# Fitting a helical minibinder to a bacterial UPF0102 protein

The starting design is a 93-residue minibinder that lays its first and third helices against the bacterial UPF0102 protein UT41_C0001G0004. Every structure and binding outcome here is computed, not measured.

Target: MTDHLQTGSLGEDVACAYLSSIGYTILSRNAREKFGEIDIIAKDPDGILVFVEVKTLSSPEFLFPEDNLTRAKFKKLSRTCLAYANAHPELVDSQLGWRIDLVAIVVNPPYSTTPDAHLFQYGKNNFAISHYKNISLA

Starting binder: MSVEQAEADAEERLAALRRKAREIYELFEDAKGNDEAKEKAKELMEEVKEEAEEIIEELREAGEEESYISFFAIQLNLIFLFLASMLAYVEAQ

Co-folded model of the target and the binder:
């Protein structure tokens, strides 16, 4: 049994490949900031700075109690992204700003029964991608 | 109900749904409860939909910010996606 699904690195690889395939430019992965880490930092096709949170749904790890959504965790994610944006003003368009997206990934589905899933082949495997744009606090 | 009370209730209900989903996953992993796991997964998918509607309405009525409600709704949808994908995998075999 390989360990890379347990570490989440495969999910991040797939997310980067997916984002690149739809015109995003990957700027950084696993960026460390003052309040935490950011999985993926990218520019979308319009030049908007996008911070991407990756969730791999084929393992129960995202269901662990420590991954429960709380207001505090949501605020911490937002603060981490804001800190990065403030530290890199050259990356932030003055009119378009920045946003946070979430990419959810299912590994090797036989097919998707969800209407919004995008089937994506990466290497020898297929993935179902759900991409939620702009989950930022307003 | 205050926004703080509504949030605490919502987070507790979300945590409960996540525990149930994890238990169903363990049944699939053990292979001993494939038929039982299918029934439970279908029941939980219905429960997630019903709970999502109720929780979202309660948060909105309490005056919670729409951006947070949307983010919370995504977390509920991830549980649904997990269960749907797991069920589709088993039924395709």
């Amino acid at each position: 049994m390989t360990d890379h699904l347990q570490t989440g690195s495969l999910g991040e690889d797939v997310a980067c490949a997916y984002l690149s395939s739809i015109g995003y430019t990957i700027l950084s992965r696993n960026a460390r900031e003052k309040f935490g880490e950011i999985d993926i930092i990218a520019k979308d096709p319009d030049g908007i700075l996008v911070f991407v949170e990756v969730k791999t749904l084929s393992s129960p790890e995202f269901l662990f109690p420590e991954d429960n959504l709380t207001r505090a965790k949501f605020k911490k994610l937002s603060r981490t992204c804001l800190a990065y944006a403030n530290a890199h003003p050259e990356l932030v368009d003055s009119q378009l700003g920045w946003r946070i997206d979430l990419v959810a990934i299912v590994v090797n589905p036989p097919y998707s029964t969800t209407p919004d899933a995008h089937l994506f082949q990466y290497g020898k495997n297929n993935f179902a991608i759900s991409h939620y744009k702009n989950i930022s606090l307003a | 109900m205050s926004v703080e009370q509504a949030e605490a209730d919502a987070e507790e209900r979300l945590a409960a749904l996540r525990r149930k989903a994890r238990e169903i996953y363990e049944l699939f992993e053990d292979a001993k409860g494939n038929d039982e796991a299918k029934e439970k997964a279908k029941e939980l998918m219905e429960e997630v939909k019903e709970e999502a509607e109720e929780i979202i309405e309660e948060l909105r009525e309490a005056g919670e910010e729409e951006s947070y409600i949307s983010f919370f709704a995504i977390q509920l949808n991830l549980i649904f996606l997990f269960l749907a994908s797991m069920l589709a995998y088993v039924e395709a075999q």

Helix 1 follows the target from P60 to R71. Helix 3 covers a largely hydrophobic target surface that includes L57, F62, L69 and I135.

Each variant is built on the incumbent, the best design so far, and compared with it. Mutated residues always belong to the binder, and the partners they touch belong to the target.

## Helix 1

Binder E7 forms a salt bridge with R71, while R22 touches F64 and hydrogen-bonds to the L63 backbone. Would I regret ordering E to D at position 7 with R to L at position 22?

Result: No, predicted binding improves, and this becomes the incumbent. D7 keeps the salt bridge, and L22 rests on F64 without the hydrogen bond. Leucine may suit that greasy patch, though either mutation could be responsible.

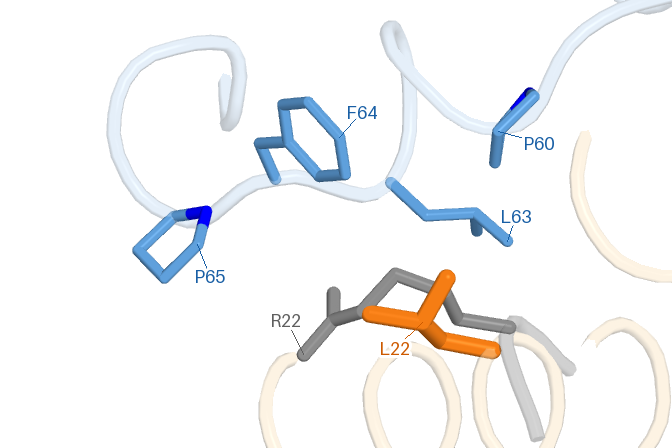
R to L at position 22 near L63 and F64, with the old side chain gray, the new one orange and target residues blue. Throughout, dashed lines are the polar contacts of just the one model drawn; the text counts only contacts that most of the models share.

## Helix 3 and its surroundings

Binder S85 touches V106, while S70 and Y89 have no steady partners. Claim: S to Y at position 70, S to D at position 85 and Y to K at position 89 make a better binder. Agree or disagree?

Result: Agree, modelled binding is stronger, and all three carry forward. Y70 meets I135, D85 stays on V106, and K89 touches P110 and hydrogen-bonds to the V107 backbone. The broader footprint probably helps.

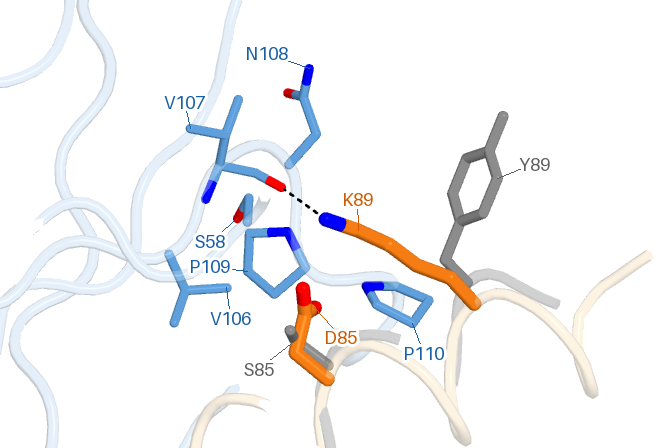
S to D at position 85 and Y to K at position 89, near target V106, V107 and P110.

Binder R18 hydrogen-bonds to the backbone of F62, L63 and F64, and E65 grazes A138. R to K at position 18 with E to D at position 65: good idea or bad?

Result: Neither, really. Predicted binding holds steady, so the incumbent stays. K18 bonds to the F62 backbone and N68, perhaps offsetting the lost bonds, and D65 remains peripheral.

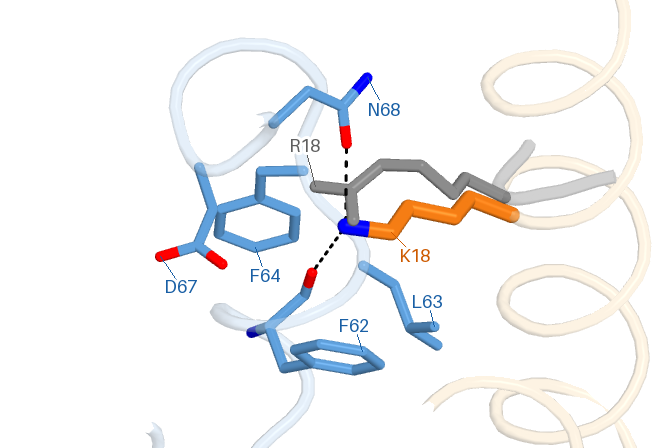
R to K at position 18, near target F62, L63 and N68.

Binder S67 skims the target's tail, L78 sits against K55, L57 and F62, and D85 touches V106. Would I regret S to N at position 67, L to M at position 78 and D to V at position 85?

Result: Probably; computed binding gets worse. N67 bonds to the S136 backbone, M78 trades F62 for A104, and V85 keeps V106. Losing the F62 contact, or binder K89's bond to V107, may be the cost.

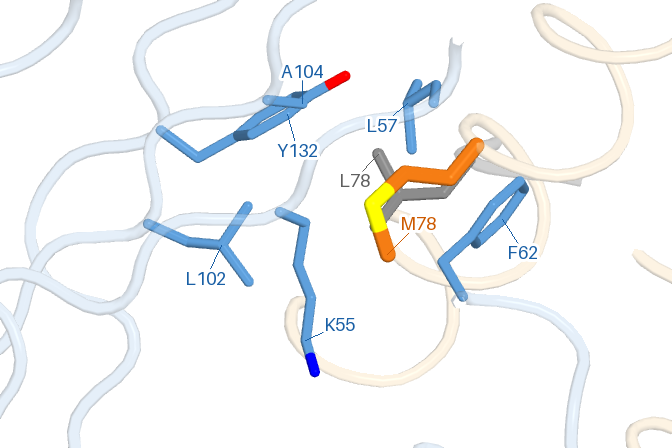
L to M at position 78, near target L57, F62 and A104.

Binder Q75 brushes L69 and L102, L78 contacts K55, L57 and F62, and K89 holds V107 and P110. Claim: Q to E at position 75, L to P at position 78 and K to Y at position 89 beat the incumbent. Agree?

Result: Disagree; predicted binding is far worse. E75 gains a salt bridge to K55, but Y89 loses its partners. P78 still touches L57 and F62, yet proline lacks a backbone NH and probably strains the helix.

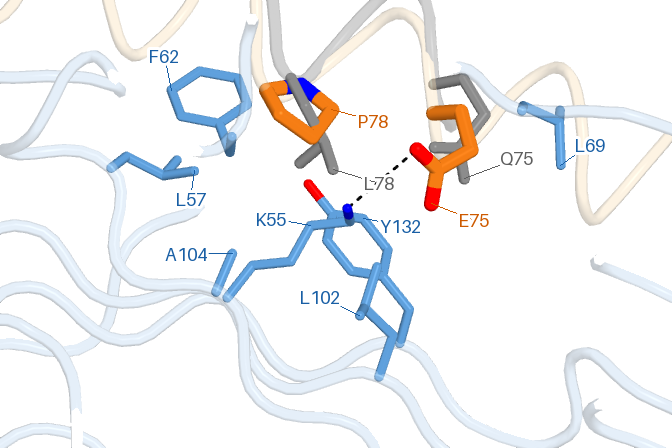
L to P at position 78 and Q to E at position 75, near target K55, F62 and L69.

## The hydrophobic face

Binder F71 touches L69, T70, F74 and L137, F82 touches P60, F62 and L63, and E46 has no steady partner. E to A at position 46, F to V at position 71 and F to N at position 82: good idea or bad?

Result: Good idea; predicted affinity rises, giving a new incumbent. V71 fits against L69, F74 and I135, while A46 stays off the interface. N82 keeps F62 and L63 and hydrogen-bonds to the L57 backbone. Smaller side chains may seat the helix better.

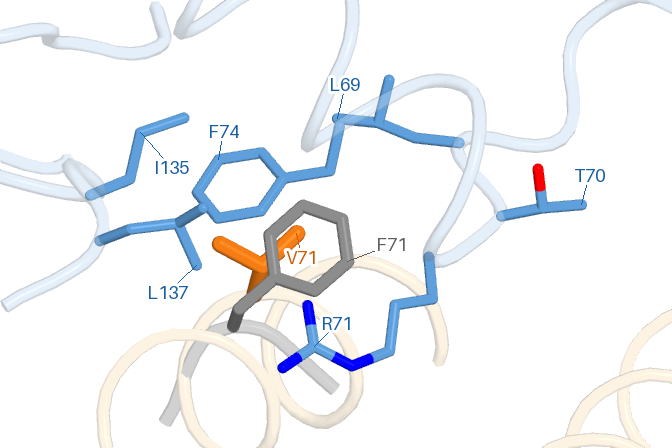
F to V at position 71, near target L69, F74 and I135.

Binder Y70 and V71 share I135, and N82 bonds to L57. Would I regret Y to T at position 70, V to F at position 71 and N to F at position 82?

Result: Probably; modelled binding weakens. T70 has no steady partner, F71 exchanges I135 for T70 and L137, and F82 lacks the backbone bond. That suggests I135, the L57 bond or both matter.

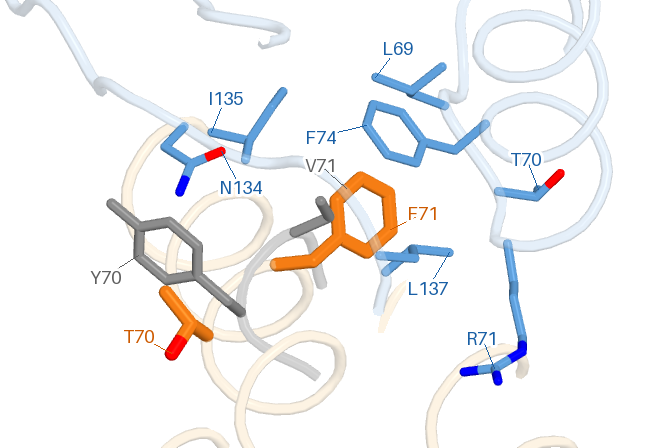
V to F at position 71 and Y to T at position 70, near target F74, I135 and L137.

## The target's loops and tail

Binder S67 contacts L137 and the A138 backbone, while Y68 lies against T70 and R71. Claim: S to M at position 67 with Y to E at position 68 binds better. Agree or disagree?

Result: Disagree; computed binding is far worse. M67 shifts to I135, and E68 touches L137 and pairs with R71, while binder E64 loses its own R71 bridge. Both mutated positions give up bonds to the target backbone, apparently for little return.

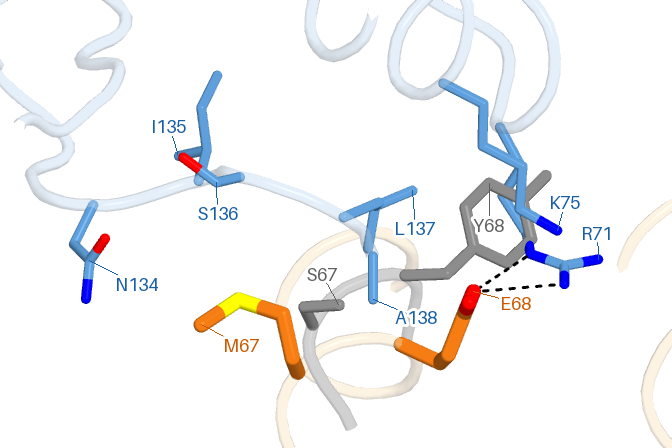
Y to E at position 68 and S to M at position 67, near target R71, I135 and L137.

Binder D7 pairs with R71, while N82 and K89 bond to the backbones of L57 and V107, respectively. D to E at position 7, N to D at position 82 and K to R at position 89: good idea or bad?

Result: Bad idea; predicted binding drops. E7 keeps its bridge and R89 adds bonds to S58 and N108, but D82 loses the L57 bond. Aspartate lacks asparagine's hydrogen-bond donor, which may explain the decline.

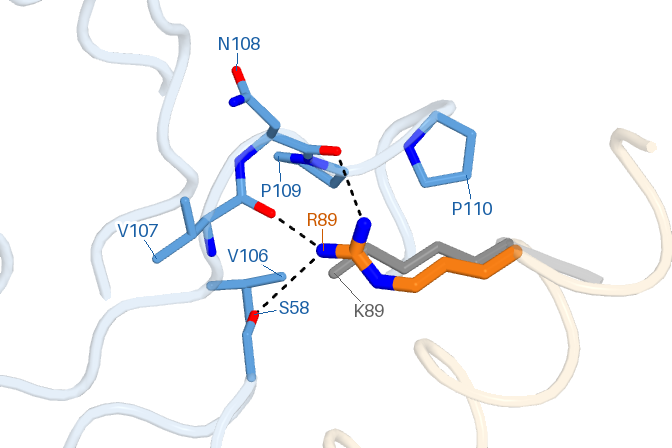
K to R at position 89, near target S58, V107 and N108.

Binder Q75, N82 and D85 hydrogen-bond to L69, L57 and S58, respectively. Would I regret Q to L at position 75, N to S at position 82 and D to E at position 85?

Result: Very likely; modelled binding gets far worse. L75 touches L69, S82 touches F62, and E85 touches S58 and V106, but those hydrogen bonds vanish. Precise placement of polar groups seems important.

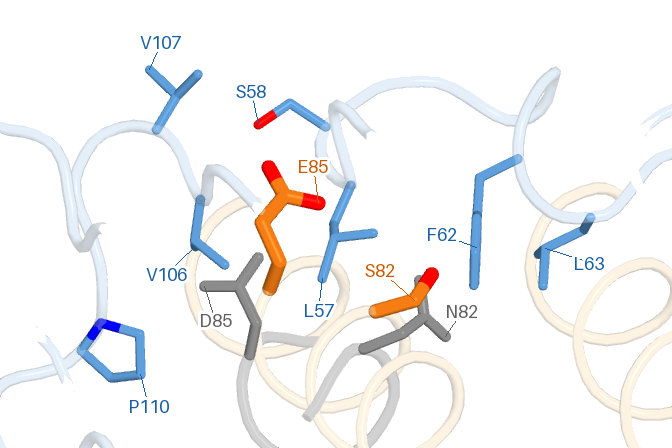
D to E at position 85 and N to S at position 82, near target L57, S58 and V106.

Binder R18 now bridges to D67 and contacts F62, L63 and N68, while K89 holds V107 and P110. Claim: R to S at position 18 with K to R at position 89 beats the incumbent. Agree?

Result: Disagree; it is predicted to bind worse. R89 adds a bond to the N108 backbone, but S18 keeps only L63. Serine is probably too short to span this loop.

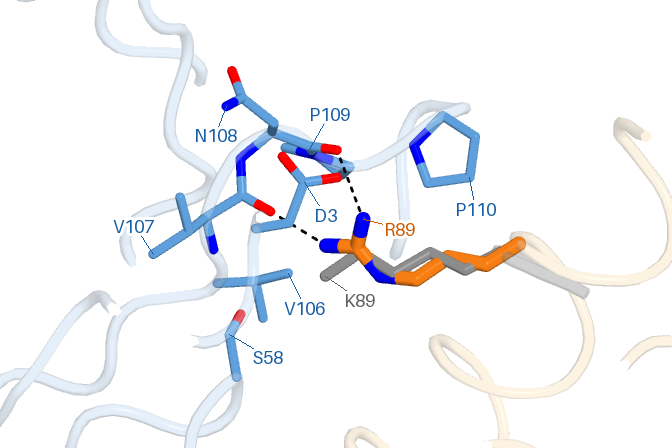
K to R at position 89, near target V107, N108 and P110.

Binder A21 touches L63, N82 bonds to L57, and A88 touches P110. A to Y at position 21, N to M at position 82 and A to M at position 88: good idea or bad?

Result: Bad idea; computed binding falls sharply. Y21 keeps L63, M88 adds S112, and M82 touches L57 without bonding. Extra bulk may unseat the binder, whose L78 loses K55 and Y132.

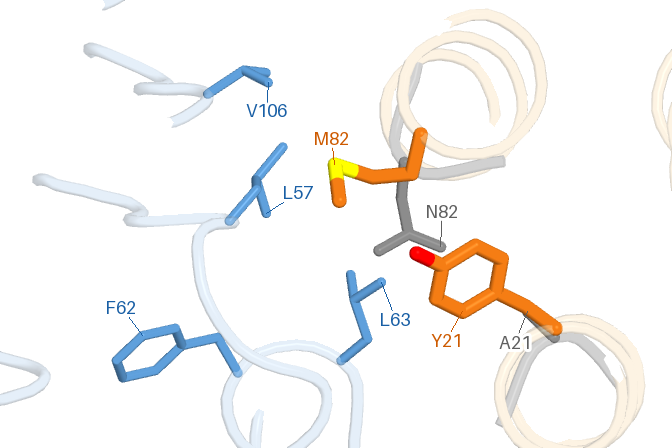
N to M at position 82 and A to Y at position 21, near target L57, F62 and L63.

Binder R18 engages D67 and N68, and D85 bonds to S58. Would I regret R to V at position 18 with D to N at position 85?

Result: Very likely; predicted binding is far weaker. V18 touches L63, F64 and P65, while N85 only grazes V106, P110 and T113. Losing polar anchors on both helices is a plausible cause.

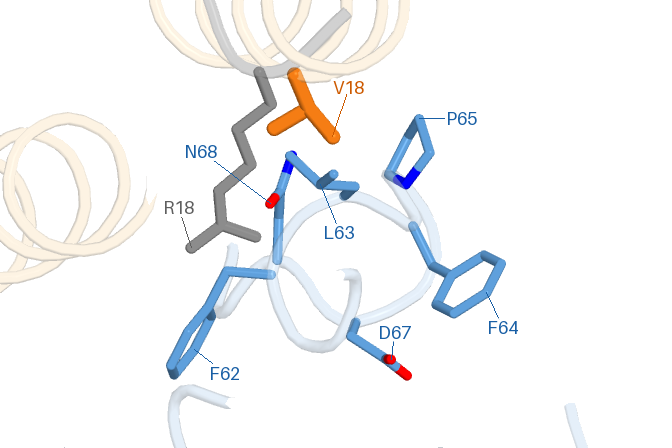
R to V at position 18, near target L63, F64 and D67.

## The center and its flanks

Binder L78 nestles among K55, L57, F62, A104 and Y132, while V48 has no steady partner. Claim: V to I at position 48 with L to P at position 78 binds better. Agree or disagree?

Result: Disagree; modelled binding is far worse. The binder cannot be placed reliably, so contacts offer no explanation. Proline disrupting helix 3 is again a suspect.

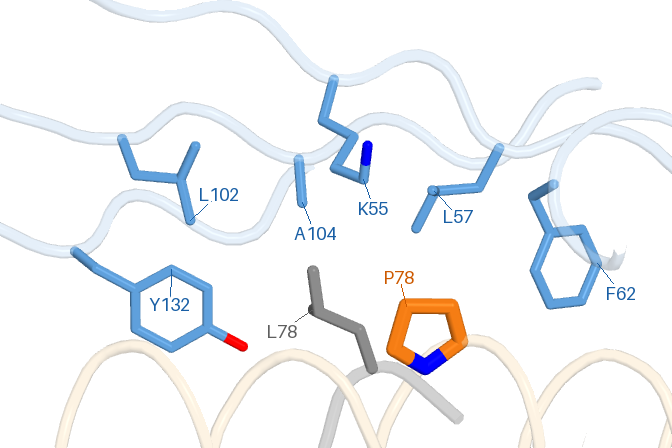
L to P at position 78, with target L57, F62 and Y132.

Binder Y25 touches P60, E64 pairs with R71, and V71 meets L69, F74 and I135. Y to W at position 25, E to D at position 64 and V to D at position 71: good idea or bad?

Result: Bad idea; expected affinity plunges. W25 keeps P60, D64 loses the bridge, and D71 leaves its hydrophobic partners to bond with S136. That greasy patch probably disfavors a charge.

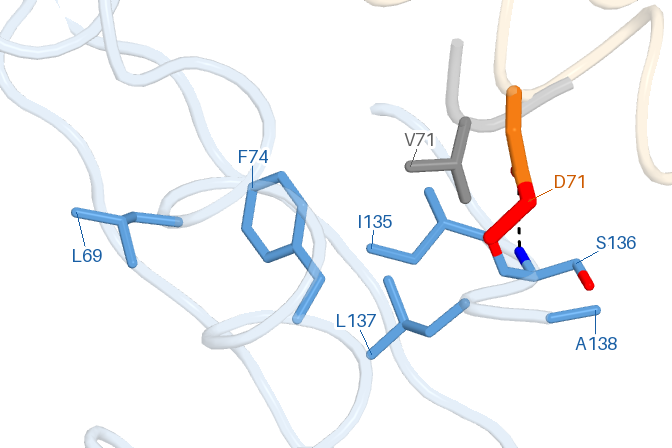
V to D at position 71, near target F74, I135 and S136.

Binder Y25 touches P60, L78 sits amid L57, F62 and Y132, and A88 touches P110. Would I regret Y to T at position 25, L to F at position 78 and A to L at position 88?

Result: Very likely; computed binding is much worse. T25 keeps P60, F78 adds L102, and L88 adds T113, but binder R18 loses its D67 bridge. Crowding is possible, though the contacts don't clearly explain so large a drop.

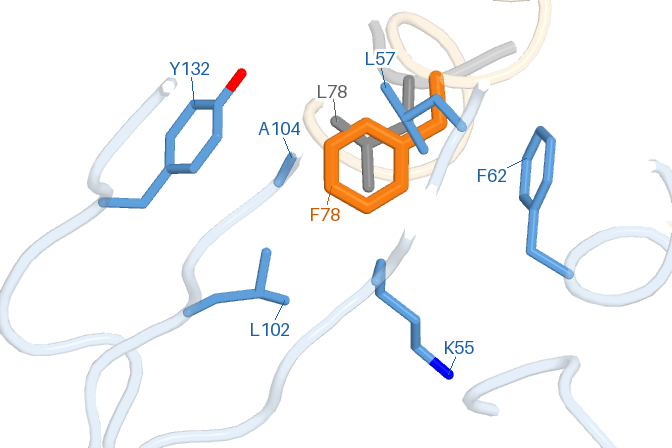
L to F at position 78, near target F62, L102 and Y132.

## The whole interface

The best design is the sixth variant, predicted to bind far better than the start. It carries the new binder residues D7, L22, A46, Y70, V71, N82, D85 and K89.

Final binder: MSVEQADADAEERLAALRRKALEIYELFEDAKGNDEAKEKAKELMAEVKEEAEEIIEELREAGEEESYIYVFAIQLNLIFLNLADMLAKVEAQ

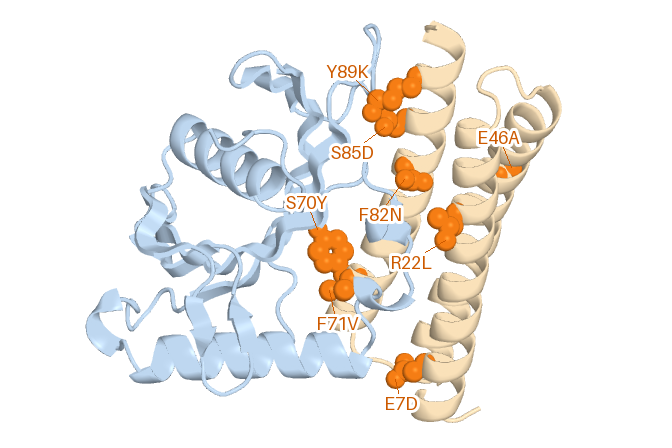
The final complex, with the target pale blue, the binder pale orange and side chains changed from the start as orange spheres.

The predictions favor a hydrophobic center of modest size: leucine at binder position 78 against L57 and F62, and valine at 71 against L69, F74 and I135. Binder Y70 and L22 extend that surface onto target I135 and F64.

Around it, they favor well-placed polar groups. Binder Q75, N82 and K89 bond to the target backbone, and D85 bonds to S58. Binder position 18 suits a long, positive side chain, either arginine or lysine, while acids at 7, 64 and 65 meet target R71, with binder S67 and Y68 bonding to backbone nearby.

They disfavor proline in helix 3, a charge at binder position 71, short side chains at 18, added bulk at 21, 78 and 88, and replacing the asparagine at 82. Because every variant combines mutations, each of these single-position preferences remains an inference.